# Substitutions in a minibinder against a bacterial DUF3791 protein

An isoleucine at the start of a helix, offering both a branched hydrocarbon side chain and an accessible backbone, marks this site on a bacterial DUF3791 domain-containing protein. Its partner here is a 77-residue minibinder. All structures and effects on binding are computed predictions, not laboratory measurements.

Target sequence: MNLDITNENLYLLLPGKVSRVAQIYAHEHHVTLIEALRCFYHSDTYKRLADESTKLWHYGPVALYQELVDELKQRGSE

Starting binder: SPRDEFIAQLGEEIEELEENAKDPKAKAFIKKIRKLFKKYAKKEKEAKDAGDILLELFYVELVQAAVRKVLALLKSQ

Backbone model:
Amino acid sequence: MNLDITNENLYLLLPGKVSRVAQIYAHEHHVTLIEALRCFYHSDTYKRLADESTKLWHYGPVALYQELVDELKQRGSE
Amino acid sequence: SPRDEFIAQLGEEIEELEENAKDPKAKAFIKKIRKLFKKYAKKEKEAKDAGDILLELFYVELVQAAVRKVLALLKSQ
């Protein structure tokens, strides 16, 4: 990408990353894409991805998927 | 392509949500979203075929934003 990423244009990168994370998640966890999207959109991982200052937008889809899974493991432990 | 597969599968899933919705207001809302989704998916493909990368990504965001509206509705049910 030749664009400088700011809080105003980060949203242009999010759809590609979100779609790939959802595809990986749906495949690995045997759920629908809509359920995978629900899971990711409600996660802190997505909130951090959508914040330019965290620089998570540098992460590839597999790394973002792993962040999501790690977060869910923490939330699922009691 | 992975993006084409994502959009196609998501469209099928939205259709199933509309068919299976029990609340008439939710069903009508999902129907509106499905129509918007199809419009945005078509425009995404046109932008992709034209090589307009920024416009393509814009419509992919609109497709995903449409899904977020469905998800917000389902959470409130």

That isoleucine is target Ile34. Binder helix 1 runs past it and target Ser19, Gln23 and Leu33, while helix 3 lies across target Pro15, Leu37 and Tyr41. Each design makes substitutions in the incumbent, the best binder so far, and they are carried forward only if the predicted effect is positive.

## Design 1: p.Phe58Ile

The predicted effect of p.Phe58Ile is strongly negative. Phe58, on binder helix 3, only grazes target Tyr11 and Leu12, yet the isoleucine variant cannot be placed reliably on the target. Such light contacts do not explain so large a loss.

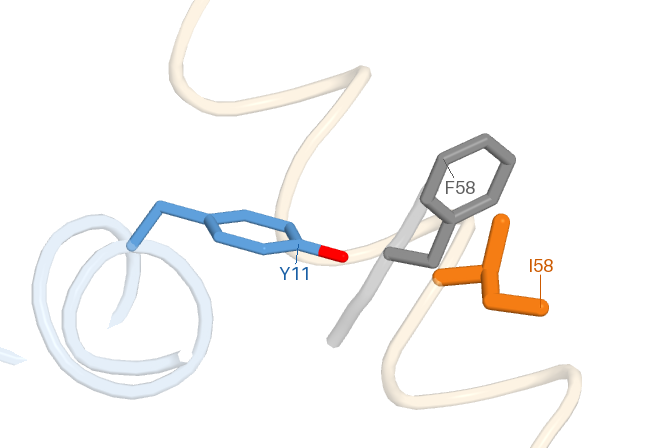
p.Phe58Ile overlaid on the incumbent's pose, with the old side chain gray, the new one orange and target Tyr11 blue. These views use one predicted model apiece and draw its polar contacts as dashes; the discussion ignores those that don't recur across predictions.

## Design 2: p.Phe6Tyr/p.Arg68Ile

Together, p.Phe6Tyr/p.Arg68Ile have a large negative predicted effect. On helix 1, Tyr6 keeps the phenylalanine's contacts with target Ser19, Gln23 and Leu33 but loses Leu37. On helix 3, Ile68 still meets target Tyr41 but cannot supply the arginine's hydrogen bond. This design alone cannot apportion the loss.

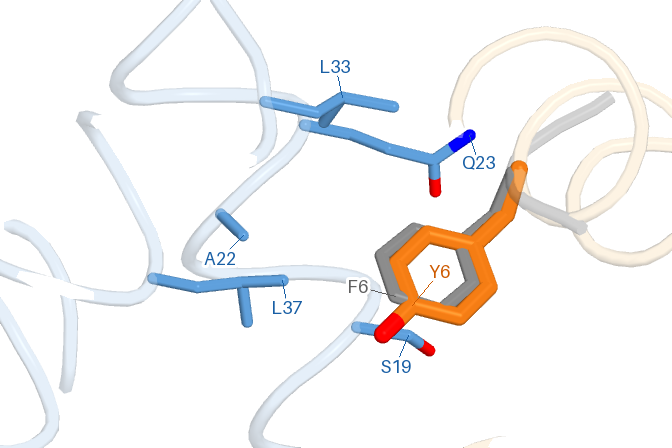
p.Phe6Tyr among target Ser19, Ala22, Gln23, Leu33 and Leu37.

## Design 3: p.Val70Leu

With p.Val70Leu the predicted effect is positive, and this design becomes the incumbent. Val70 on helix 3 has no consistent target contact, whereas the longer leucine just reaches target Ile34. Binder Leu10 also gains contact with target Leu33, although binder Gln64 loses its hydrogen bond to the target's Pro15 backbone. Fuller hydrophobic packing may outweigh that cost.

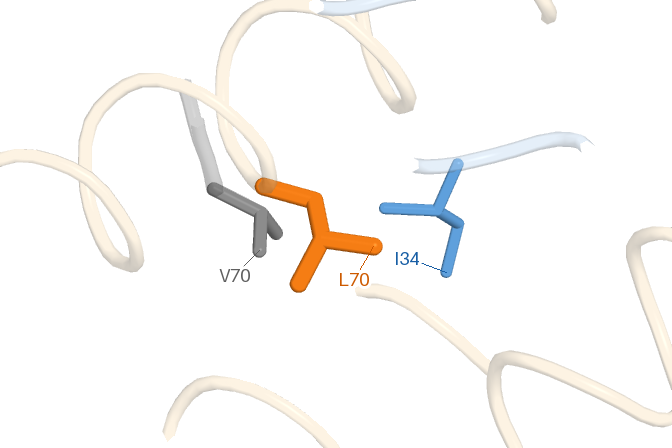
p.Val70Leu beside target Ile34.

## Design 4: p.Leu54Pro/p.Arg68Glu

For p.Leu54Pro/p.Arg68Glu, both on helix 3, the predicted effect is sharply negative. Leu54's contact with target Met1 disappears, and Glu68 only brushes target Tyr41, against which the arginine rested. Proline tends to disrupt helices, and glutamate is shorter than arginine and opposite in charge, so either could be responsible.

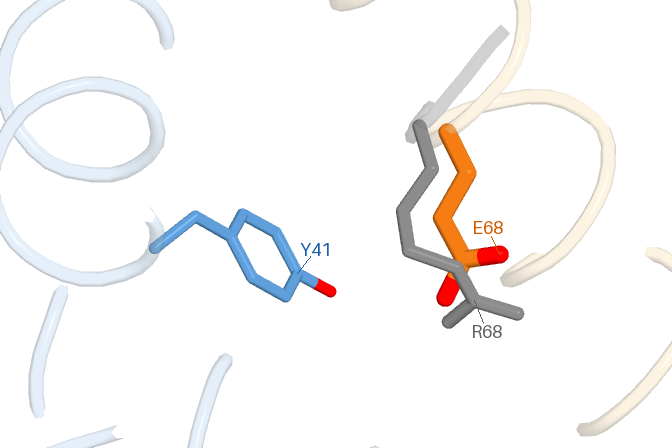
p.Arg68Glu next to target Tyr41.

## Design 5: p.Glu61Val

The substitution p.Glu61Val has a positive predicted effect and joins Leu70 in the incumbent. On helix 3, Glu61 lies against target Tyr11 and Pro15, while valine meets target Tyr11 and Leu12. This largely nonpolar patch probably suits a small hydrocarbon better than a carboxylate, which is costly to withdraw from water.

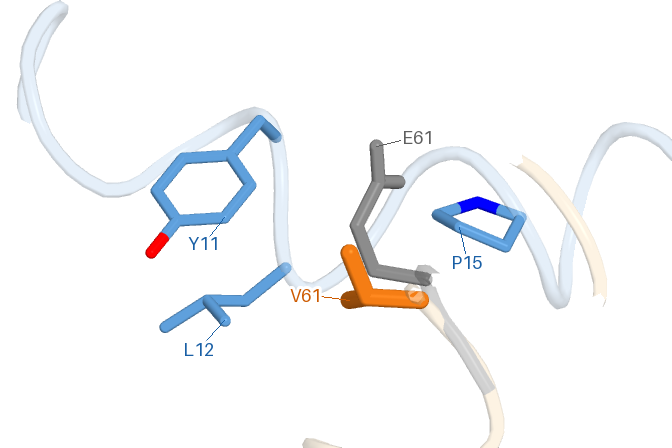
p.Glu61Val with target Tyr11, Leu12 and Pro15.

## Design 6: p.Gln9Leu/p.Glu13Met

The pair p.Gln9Leu/p.Glu13Met gives a strongly negative predicted effect, with no dependable binding arrangement. In the incumbent's helix 1, Gln9 touches target Leu33, while Glu13 nestles against target Thr32, Leu33 and Ile34 and hydrogen-bonds to the Leu33 and Ile34 backbone. Methionine is poorly suited to those bonds, though Leu9 may also contribute.

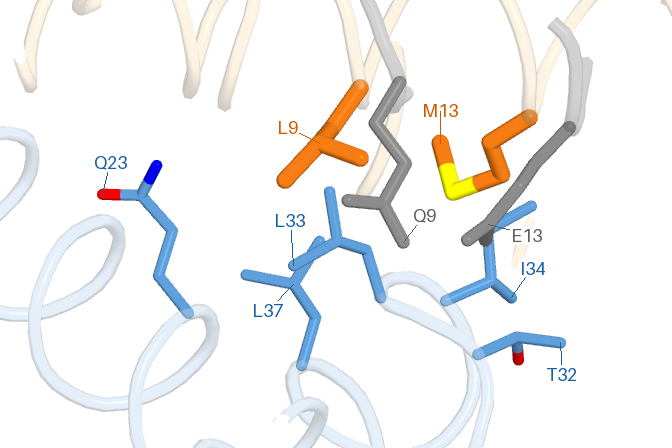
p.Gln9Leu/p.Glu13Met overlaid on the incumbent's pose, near target Gln23, Thr32, Leu33, Ile34 and Leu37.

## Design 7: p.Glu13Arg

On its own, p.Glu13Arg has a large negative predicted effect, leaving the binder's position uncertain. Backbone NH groups in a helix's first turn lack partners within that helix, and Glu13 appears to cap those of target Leu33 and Ile34. Arginine's side chain, a positively charged donor, cannot take over as acceptor.

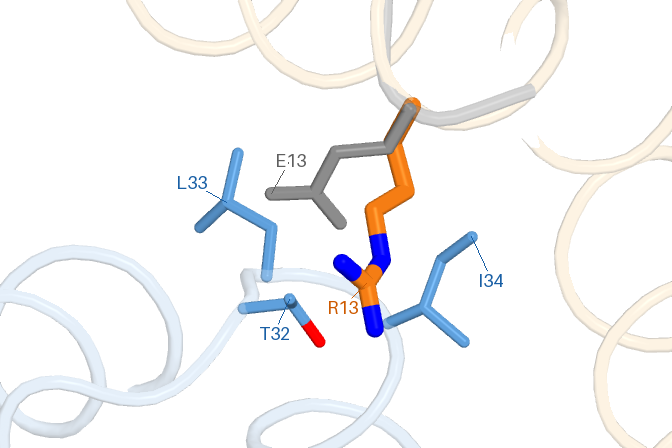
p.Glu13Arg superimposed on the incumbent's pose at target Thr32, Leu33 and Ile34.

## Design 8: p.Glu13His/p.Leu57Ile

The predicted effect of p.Glu13His/p.Leu57Ile is heavily negative, and no trustworthy complex emerges. Histidine lacks the negative charge that probably suits the start of the target helix. Leu57 on binder helix 3 contacts target Leu12, and isoleucine's different branching might add a separate penalty.

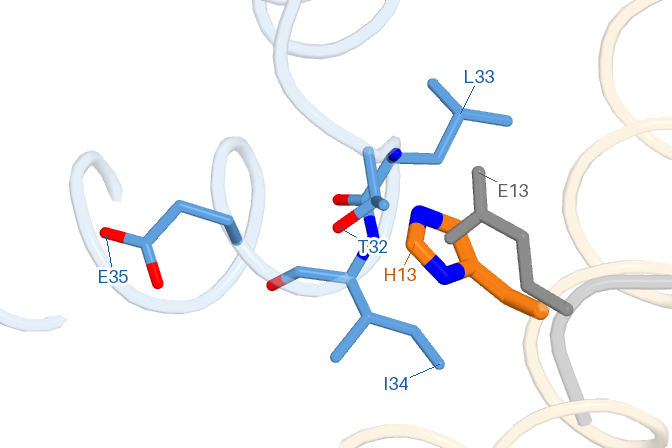
p.Glu13His laid onto the incumbent's pose, with target Thr32, Leu33, Ile34 and Glu35.

## Design 9: p.Leu70Thr

Introducing p.Leu70Thr produces a strongly negative predicted effect. Leu70 makes only glancing contact with target Ile34, yet with threonine the binder has no reliable placement. The ordering of leucine over valine, with threonine faring poorly, suggests that hydrophobic bulk matters here, perhaps partly to support the binder's own helices.

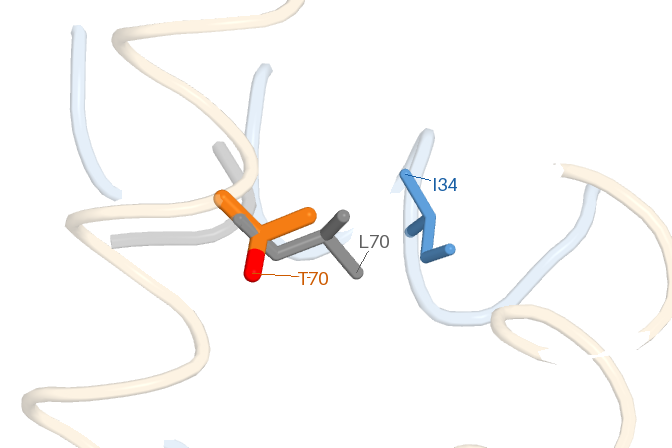
p.Leu70Thr alongside target Ile34.

## Design 10: p.Glu13Gly/p.Leu74Lys

For p.Glu13Gly/p.Leu74Lys, the predicted effect is steeply negative, and the binding mode is unresolved. Glycine removes the side chain that bonds to the target backbone. Lysine puts a charge on helix 3 where Leu74 skims target Ile34. Losing Glu13 may suffice, so lysine's share is unknown.

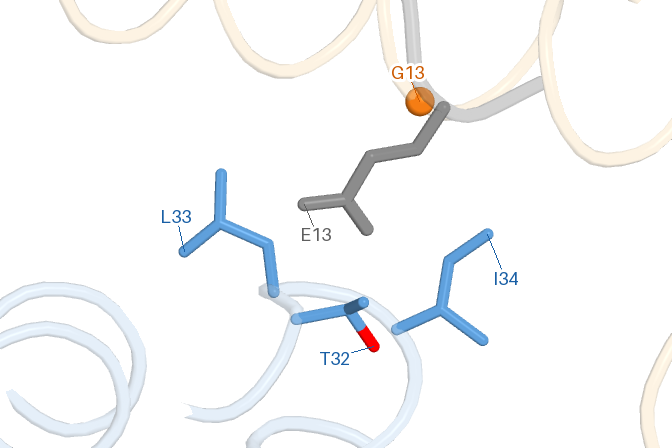
p.Glu13Gly overlaid on the incumbent's pose by target Thr32, Leu33 and Ile34.

## Design 11: p.Ile14Asn/p.Gln64Val

Combining p.Ile14Asn/p.Gln64Val has a large negative predicted effect and yields no convincing complex. Ile14 on helix 1 lightly contacts target Ile34, while Gln64 on helix 3 sits against target Pro15 and Tyr41, hydrogen-bonding to the latter. Asparagine may disturb nonpolar packing, and valine's side chain cannot form that bond.

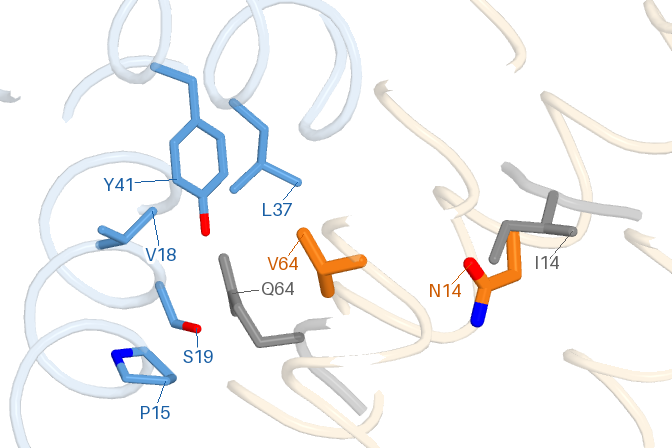
p.Ile14Asn/p.Gln64Val laid onto the incumbent's pose, with target Pro15, Val18, Ser19, Leu37 and Tyr41.

## Design 12: p.Phe6Tyr

Taken alone, p.Phe6Tyr has an essentially neutral predicted effect, so Phe6 stays. The ring again keeps target Ser19, Gln23 and Leu33 and gives up Leu37. This tolerance points to p.Arg68Ile as the likelier liability in design 2, although the incumbent has since changed.

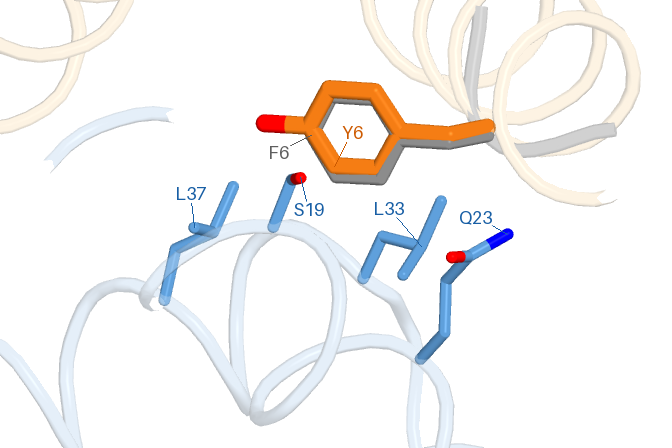
p.Phe6Tyr with target Ser19, Gln23, Leu33 and Leu37.

## Design 13: p.Arg3Val/p.Phe6Thr

With p.Arg3Val/p.Phe6Thr on helix 1, the predicted effect is strongly negative and the binder's placement doubtful. Valine cannot reproduce Arg3's hydrogen bond to target Ser19, and threonine is probably too small to span the surface under Phe6. Position 6 may need a ring, but the substitutions are not tested separately.

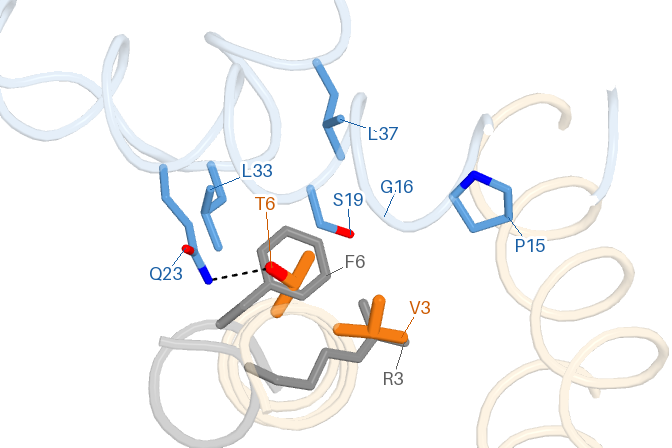
p.Arg3Val/p.Phe6Thr among target Pro15, Gly16, Ser19, Gln23, Leu33 and Leu37.

## Design 14: p.Leu10Lys/p.Gln64Asn

The predicted effect of p.Leu10Lys/p.Gln64Asn is sharply negative, with no well-defined complex. Leu10 on helix 1 fits against target Leu33, Ile34 and Leu37, an unfavorable setting for a charge. Asparagine keeps Gln64's amide but may fall short of target Tyr41. Either could account for the result.

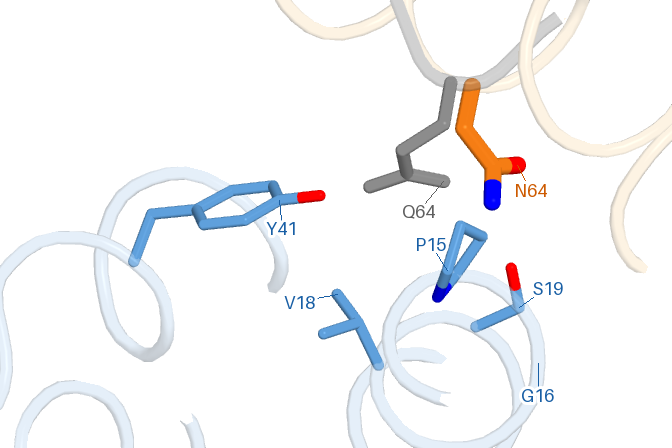
p.Gln64Asn superimposed on the incumbent's pose, near target Pro15, Gly16, Val18, Ser19 and Tyr41.

## Design 15: p.Lys69Ala

For p.Lys69Ala the predicted effect is about neutral, and the incumbent stands. Neither side chain at this helix 3 position consistently reaches the target, which fits the lack of change.

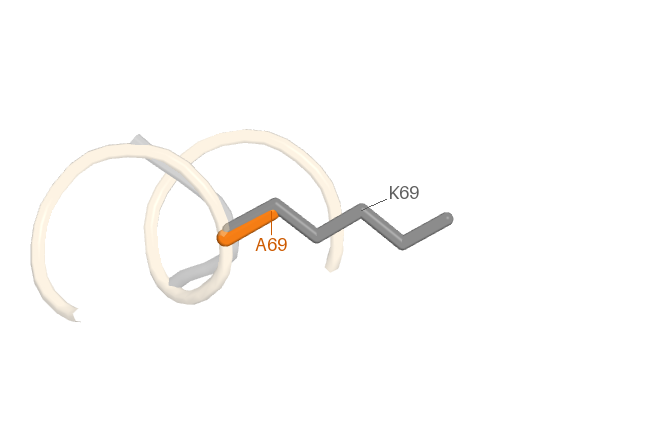
p.Lys69Ala, with no target residue near enough to draw.

## Design 16: p.Phe58Lys/p.Lys75Asp

The helix 3 pair p.Phe58Lys/p.Lys75Asp has a positive predicted effect, and both enter the incumbent. Where Lys75 only grazes target His42, Asp75 hydrogen-bonds to it and forms a salt bridge with target Arg38. Binder Leu74 also settles against that arginine. Neither Phe58 nor Lys58 holds a target contact here. Charge complementarity at position 75 is thus the plausible explanation, though no design isolates it.

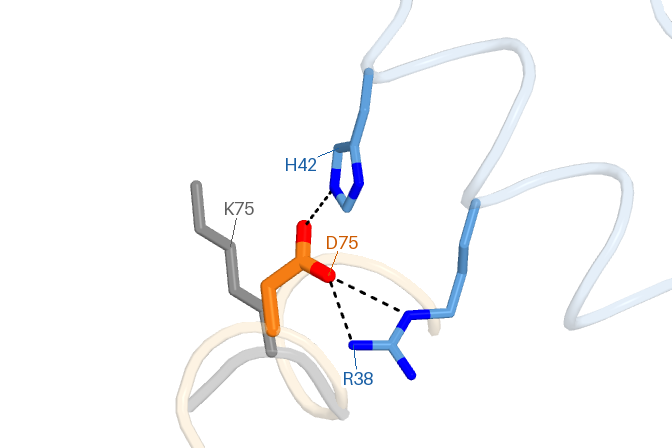
p.Lys75Asp with target Arg38 and His42.

## Design 17: p.Leu74Asp

With p.Leu74Asp on helix 3, the predicted effect is negative. Leu74 rests against target Arg38 and makes a backbone hydrogen bond with it, whereas aspartate hardly reaches it. Binder Arg68 gains contact with target Tyr46, but binder Leu17 and Leu57 lose target Ile34 and Leu12, respectively, and binder Gln64 loses a hydrogen bond to target Ser19. Nonpolar contact with the arginine seems more useful here than another opposite charge.

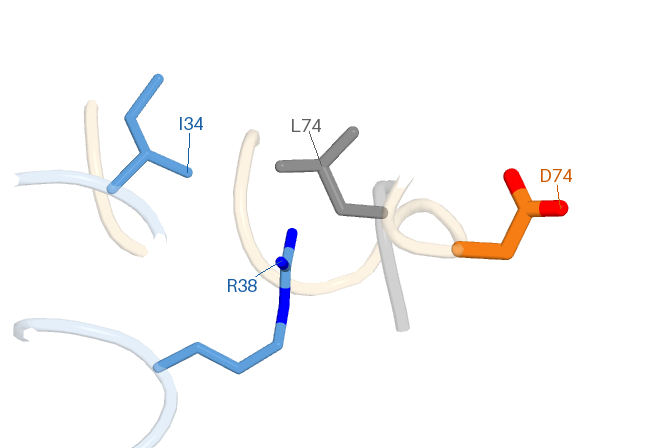
p.Leu74Asp near target Ile34 and Arg38.

## The final incumbent

Design 16 ranks highest, carrying p.Phe58Lys/p.Glu61Val/p.Val70Leu/p.Lys75Asp. Relative to the start, the predicted effect is strongly positive, and the interface is modelled with confidence.

Final binder: SPRDEFIAQLGEEIEELEENAKDPKAKAFIKKIRKLFKKYAKKEKEAKDAGDILLELKYVVLVQAAVRKLLALLDSQ

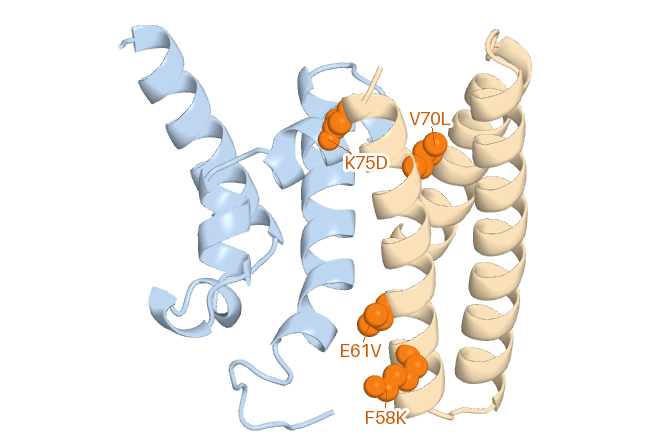
The final complex, with the target pale blue, the binder pale orange and side chains that differ from the start as orange spheres.

## What this target wants from a binder

On binder helix 1, the predictions favor glutamate at position 13 to cap the target helix at Leu33 and Ile34. Every design replacing it fares far worse, although only arginine is tested alone. They also favor an aromatic ring at position 6 and, on evidence from a paired substitution, leucine at 10 against target Leu33, Ile34 and Leu37.

On helix 3, they favor nonpolar Val61 beside target Tyr11 and Leu12, Leu70 near target Ile34, and Leu74 against target Arg38. Binder Leu71, never varied, covers target Leu37, Arg38 and Tyr41. The favored polar partners, judged only from paired substitutions, are Gln64 and Arg68 around target Tyr41, and Asp75 facing target Arg38 and His42.

The predictions argue against losing the binder's Glu13 carboxylate and against threonine at 70, aspartate at 74 or isoleucine at 58. Binder positions 58 and 70 also warn that a side chain with little target contact is not necessarily free to change.